The target is a bacterial DUF1440 domain-containing protein, possibly a single domain of it: MRKPLNNILIGAAAGAAATWLMDQITTKMYEAQPQEITDRENAVRGDKTAYEIASEKIFHTDKFGTAIHWALGISAGVLYGALRNRTPFRYGSGVAFGVAFWLLMDELANTALGLTPPPKQFPWQTHARGLAGHAVLGAALELPYDAMDVGH

The starting binder is a nanobody, numbered sequentially along its chain: QVQLVESGGGLVQAGGSLRLSCAASRRISSIFSMAWFRQAPGKEREFVAKIRSSSDRTTYGDSVKGRFTISRDKGKNTVYLQMDSLKPEDTAVYYCAALVKPGSTITASSYTYWGQGTQVTVSS

A model of the two together, with the target as the first chain:
Amino acid sequence: MRKPLNNILIGAAAGAAATWLMDQITTKMYEAQPQEITDRENAVRGDKTAYEIASEKIFHTDKFGTAIHWALGISAGVLYGALRNRTPFRYGSGVAFGVAFWLLMDELANTALGLTPPPKQFPWQTHARGLAGHAVLGAALELPYDAMDVGH
Amino acid sequence: QVQLVESGGGLVQAGGSLRLSCAASRRISSIFSMAWFRQAPGKEREFVAKIRSSSDRTTYGDSVKGRFTISRDKGKNTVYLQMDSLKPEDTAVYYCAALVKPGSTITASSYTYWGQGTQVTVSS
């Protein structure tokens, strides 16, 4: 009981920190990409982001996109904390979890829920940025457990 | 890296007009969203208006809708806020902000780069 609660509490805090770090990395990657790639990406995306569309669907306003972003990142941290001692993630594979989370949420769920156009319409640089950002997120989710020498 | 410089603030009578400008250090087309926020003394920053670089689609805060117009000059790195029918309640420091990657366009915490602000004072 105390061990799972401790991992969940660590996971939530790690989720917030990992989300912040992912945002730093993806911002730098977005700023560095060629203008023609940015134009193509935004032509596919259109006027509203996935988080703005999700906010409208859930709350009937686009005001809560940032809150949804942070809630998802914190939830990912809680989920990782709960799962890190289980078979697919038993050896502290934060990166593997981050990549799996990206595949399920960004590449599958968003398009299935109508939050983004199909993934194939986006330039490959959009997918590369998502993958790299979530690999960083996943590595950051595991870091507190390594620092505290918390076993699997 | 984006540097933003606001201009056009000042003192104006109620019912008057002002036009704010925001000069960006790089092309607006590479910036996901440009916005104006304002902050009155003792209050939190309030969303005023935003414009998407890809579509020129605009959104306004409820308190300024119908009175303020955000626009940009496609040939220059400049965003404008035309403020008409000004009220004393519009008195604030007005900030230009840039959201360089996709995110929530009406939330101040999403915006990465900020100008120093320009004072707008509307006398009764």

Every structure and every effect on binding described here comes from computation, not experiment.

The first candidate makes S29G, S54A and K101Q. In the binder, the backbone of S29 (CDR1) hydrogen-bonds to target Q35, and S54 (CDR2) grazes target N42. K101 (CDR3) forms a salt bridge with target D23 and lies against T26, T27 and Y30. The predicted effect on binding, judged against the starting design, is a large reduction. No reliable pose emerges, so the cause cannot be traced.

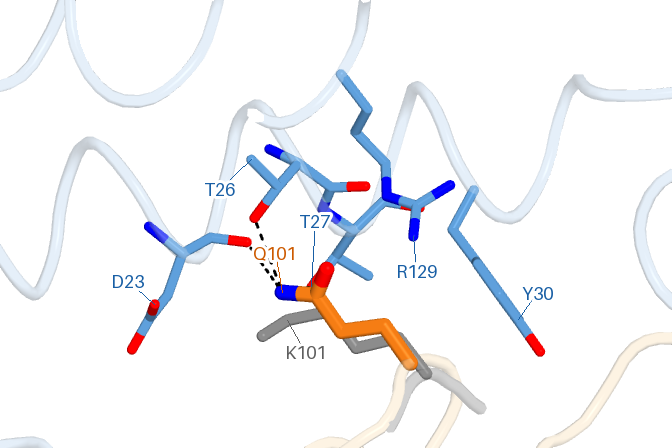
K101Q near target D23, T26, T27 and Y30, with the old side chain gray, the new one orange and target residues blue. These views use one predicted model apiece and draw its polar contacts as dashes; the text follows the consensus of the predictions, so the two can differ.

Next come S55Y, V100I and P102K. Binder S55 has no stable contact, V100 rests on target T27 and E31, and P102 on target Y30 and R45. This variant should bind far less tightly than the starting design. Its placement is uncertain, though lysine may be unwelcome beside the target's positive R45.

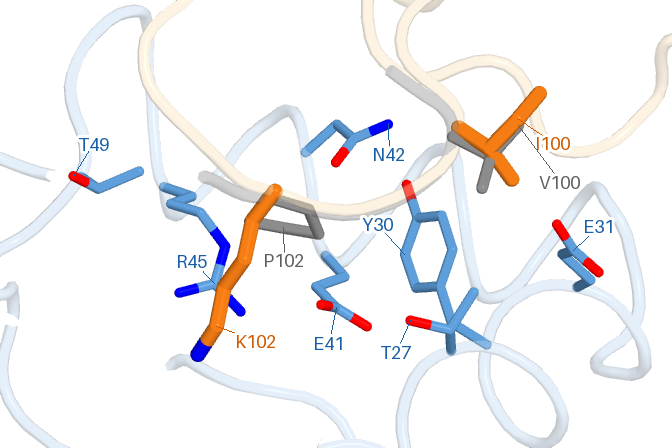
P102K and V100I near target T27, Y30, E31 and R45.

G103I, S104T and S110F all fall in CDR3. Binder G103 skims target T49 and E52, S104 touches target G65, and S110 hydrogen-bonds to target T66. Here predicted binding gets worse. The pose shifts and T104 bonds to target E52 and T66, but I103 and F110 contribute little contact. CDR1 loses its hydrogen bonds to target Q35, which may outweigh the gains.

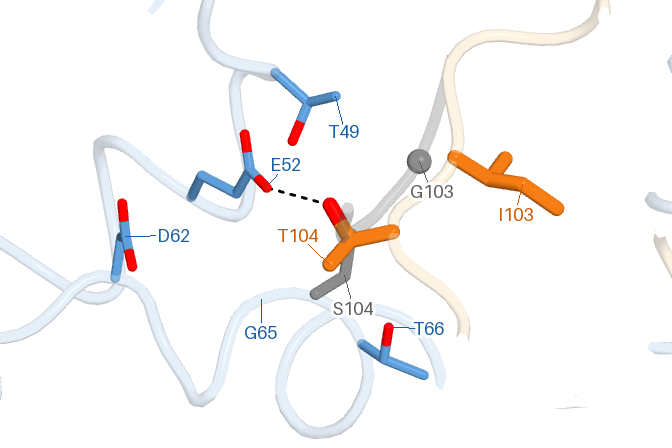
S104T and G103I near target T49, E52, G65 and T66.

The next replacements are S29G and S30G. Binder S29 bonds to target Q35 through its backbone, while S30 brushes target Y30 and Q35. With these in place, the binder is predicted to bind better, and this becomes the best design so far. In a shifted pose, G30 pairs backbones with target Y30, and binder G30, I31 and S53 all bond to Q35, although R27 no longer does. Binder R52 gains a salt bridge with target D47. Glycine's flexibility probably lets the loop's backbone approach more closely.

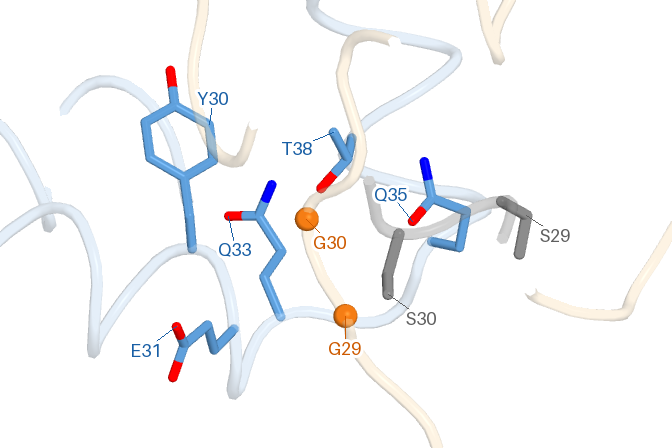
S30G and S29G near target Y30, Q33 and Q35, with the old binder overlaid on the new pose.

On that design, a candidate tries R52K, S54R and P102G. Binder R52 pairs with target D47, S54 sits against target D39, and P102 against target Y30 and R45. The binder is expected to bind much less tightly. The model cannot place it reliably; losing proline's ring could loosen CDR3, but that replacement is not isolated.

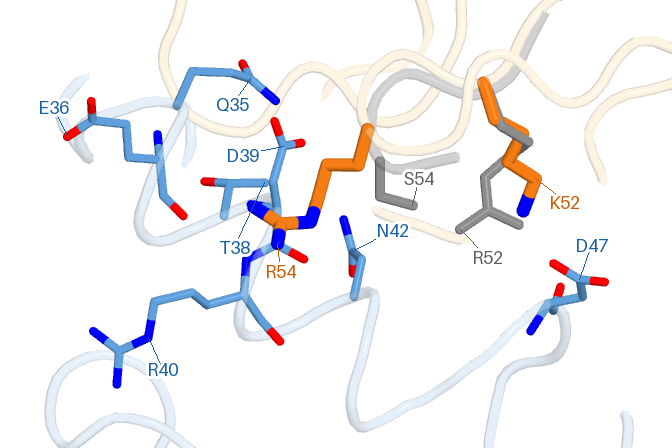
R52K and S54R near target D39, N42 and D47, with the variant overlaid on the earlier pose.

Another combines R57K, G103N and T112L. Binder R57 forms a salt bridge with target D47, G103 lightly touches target T49 and E52, and T112 grazes target T27 and E31. With these in place, predicted binding falls sharply. Although lysine preserves the charge, there is no dependable pose, and so no contacts to explain the loss.

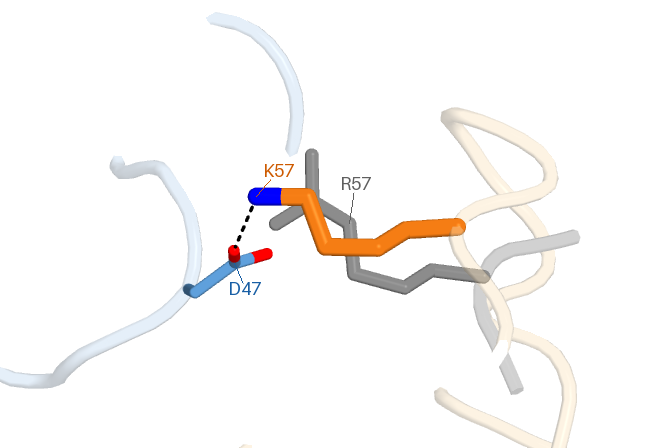
R57K beside target D47.

S54A and T105S each trim a side chain. Binder S54 lies against target D39, while T105 now has no lasting contact. Their computed effect, against the best design so far, is a large reduction. The pose is unresolved, and the old contacts offer little explanation.

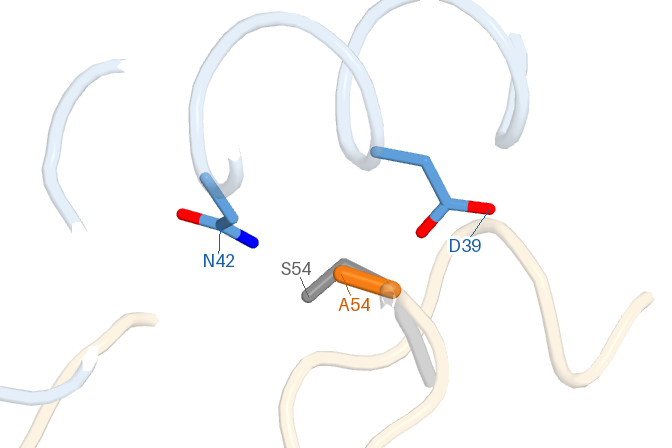
S54A near target D39 and N42, with the variant overlaid on the earlier pose.

The following candidate repeats S54A and T105S and adds F32N, replacing a CDR1 ring that rests on target N42. This variant should bind more tightly than the best design so far, and all three replacements carry forward. Binder N32 only grazes N42, while A54 fits against target D39 and N42. Binder G30 now pairs backbones with target Q33, and S104 bonds to target E52. F32N alone separates this candidate from the previous one, so it makes the difference in this background, perhaps because removing the ring lets neighboring loops settle.

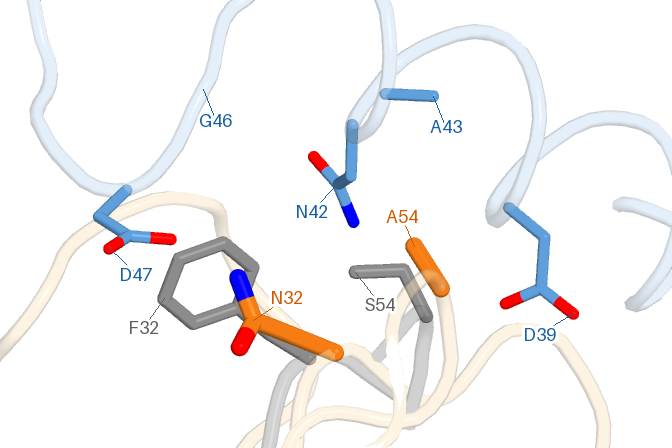
S54A and F32N near target D39 and N42.

G30Y and R52H follow. Binder G30 has its backbone bond with target Q33, while R52 forms a salt bridge with target D47 and bonds to the backbone of G46. Predicted binding gets far worse. Binder Y30 lies along target Q33, P34 and Q35 without the backbone bond, and H52 merely rests on D47. Binder S53 also loses its bonds to target Q35 and D39, suggesting that tyrosine's bulk disturbs this polar patch.

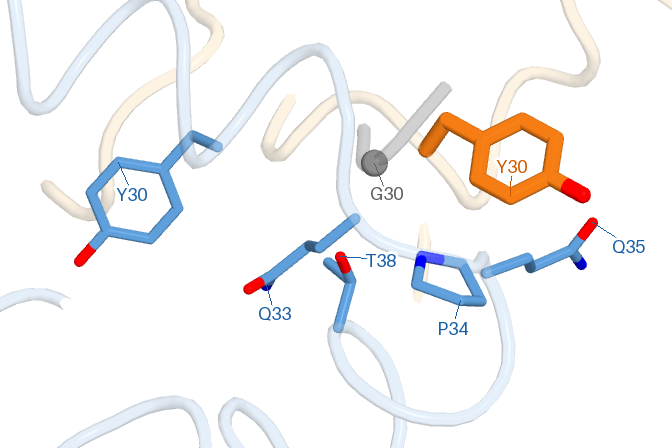
G30Y near target Q33, P34 and Q35.

S53G and R57W alter CDR2, where S53 hydrogen-bonds to target Q35 and D39, and R57 pairs with target D47. The binder is predicted to bind worse than the best design so far. G53 has no hydroxyl to make those bonds, and W57 contacts D47 without a complementary charge. Binder R52 loses its salt bridge too, so these polar losses likely add up.

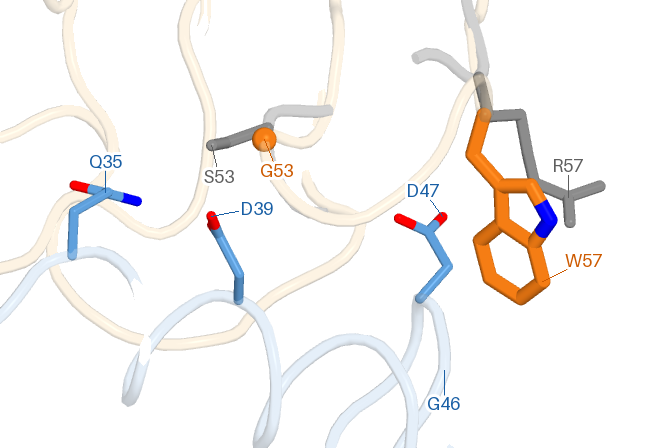
S53G and R57W near target Q35, D39 and D47.

I31W and V100F introduce aromatic rings. The backbone of binder I31 bonds to target Q35, and V100 sits against target Y30 and E31. The binder is expected to bind less tightly. W31 adds contact with Q35, but F100 keeps only E31. A ring may fit poorly where valine reached target Y30, though the contacts explain the decline only partly.

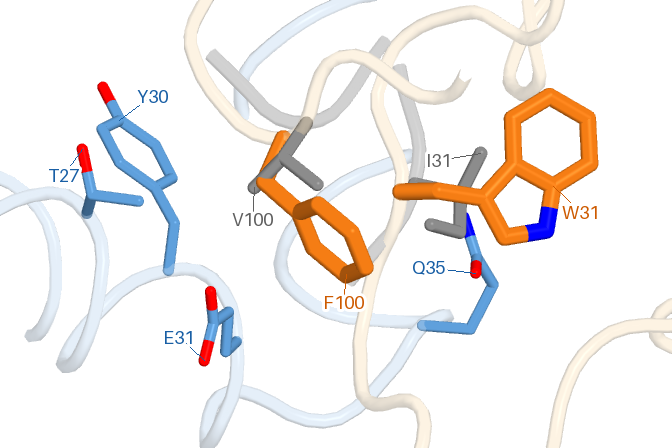
I31W and V100F near target Y30, E31 and Q35.

Next are G30V, P102W and Y113N. Binder G30 pairs backbones with target Q33, P102 rests on target Y30 and R45, and Y113 on target E31. With these in place, computed binding falls steeply. No trustworthy pose results. All three positions contact the target, so crowding at 30 or 102 and lost reach at 113 are all possible causes.

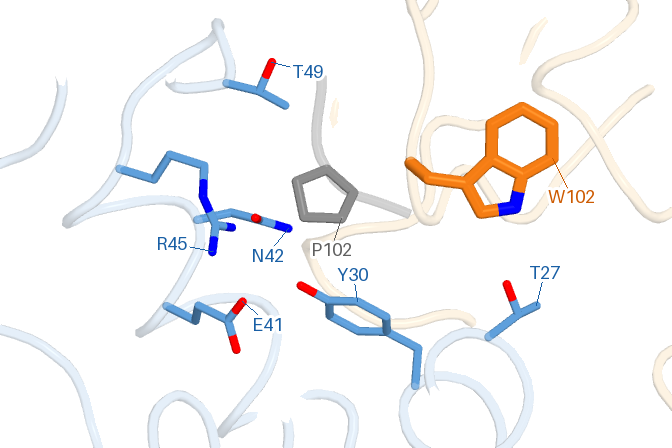
P102W near target Y30, N42 and R45, with the variant overlaid on the earlier pose.

Another candidate makes G103R, S104V and S105T. Binder G103 skims target D47, T49 and E52, and S105 grazes E52. S104 pairs backbones with D47 and bonds to E52 through both backbone and hydroxyl. The predicted effect is a large reduction. V104 touches target E52 and G65 without those bonds, and R103 forms no salt bridge. Bonds from binder G30, R52 and S53 also vanish, suggesting that disturbing this turn unsettles the other loops.

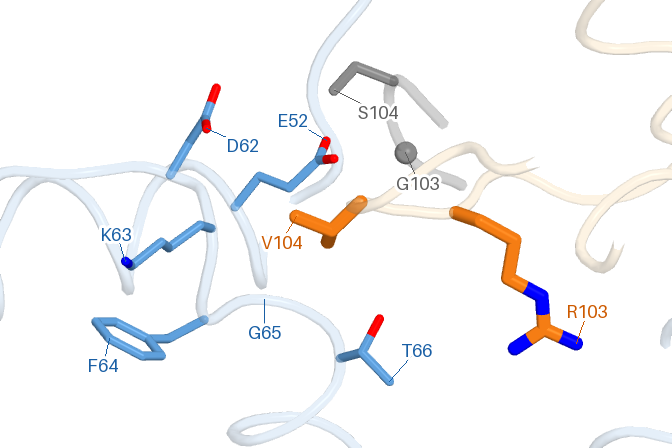
S104V and G103R near target E52 and G65, with the old binder overlaid on the new pose.

G29R and S104H replace a binder glycine that brushes target Y30, E31, Q33 and Q35, and the serine bonded to target D47 and E52. This variant should bind far less tightly than the best design so far. The pose shifts, with R29 bonding to the backbone of target E31 and A32, and H104 to that of N42 and T49. These contacts apparently cannot make up for losing the bonds to E52, or those from binder G30 to target Q33 and binder S53 to target Q35.

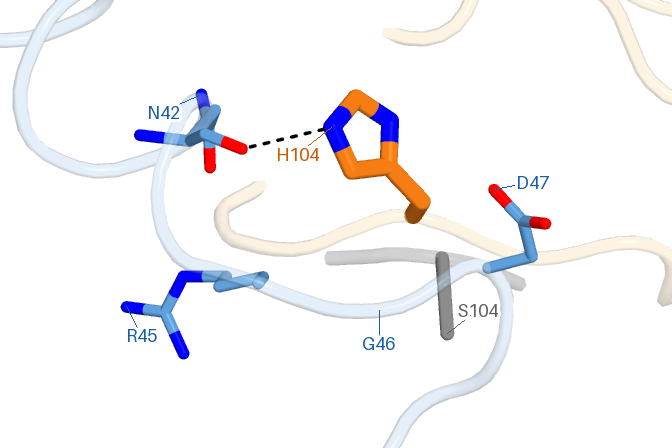
S104H near target N42, R45, G46 and D47, with the old binder overlaid on the new pose.

R52F, K101Q and T112N come next. Binder R52 bonds to the target's G46 backbone and pairs with D47, K101 forms a salt bridge with target D23, and T112 grazes target E31. Predicted binding gets better, and the replacements are kept. F52 rests on D47, and N112 brushes target T27. Q101 bonds to target T26, T27 and the D23 backbone while lying against Y30, and binder V100 gains contact with T27. Glutamine's amide both donates and accepts hydrogen bonds, which may suit this threonine-lined helix, but no replacement is isolated. K101Q also appeared in the poorly scoring first candidate, so context evidently matters.

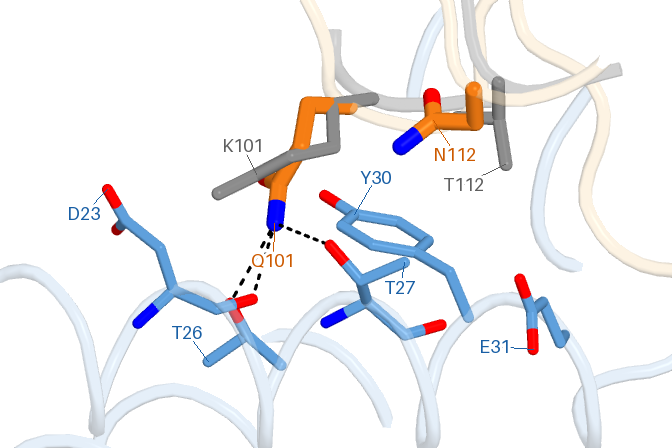
K101Q and T112N near target D23, T26, T27 and Y30.

This last candidate is the best overall, with a confidently modelled interface and far better predicted binding than the start. It carries S29G, S30G, F32N, R52F, S54A, K101Q, T105S and T112N: QVQLVESGGGLVQAGGSLRLSCAASRRIGGINSMAWFRQAPGKEREFVAKIFSASDRTTYGDSVKGRFTISRDKGKNTVYLQMDSLKPEDTAVYYCAALVQPGSSITASSYNYWGQGTQVTVSS

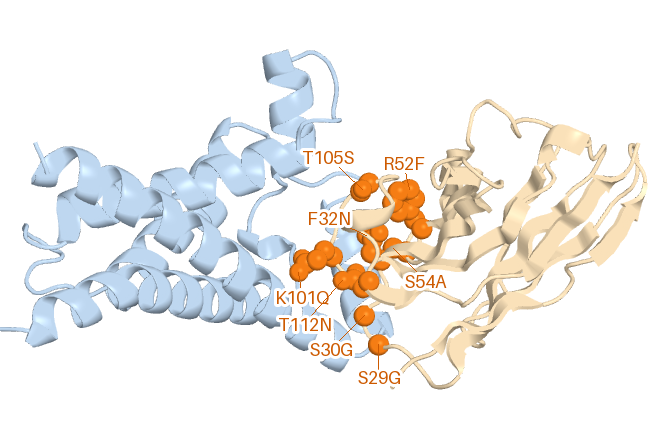
The final complex, with the target pale blue, the binder pale orange and side chains that differ from the start as orange spheres.

For this target, the predictions favor compact residues and well-placed hydrogen bonds. In CDR1, they favor glycines at 29 and 30, with the backbone of 30 and 31 meeting target Q33 and Q35, and asparagine over phenylalanine at 32 when A54 and S105 are present. In CDR2, they favor a hydroxyl at 53 for target Q35 and D39, a small residue at 54, and arginine at 57 for target D47. Position 52 can do without its charge.

In CDR3, the predictions favor V100 and P102 around target Y30, an amide at 101 for target T26 and T27, serine at 104 for target D47 and E52, and Y113 against target E31. They disfavor added bulk at 29, 30, 100 and 102 to 104, and removing the polar groups at 53 and 57. Because these replacements were tried in combination, each preference for a single position remains an inference.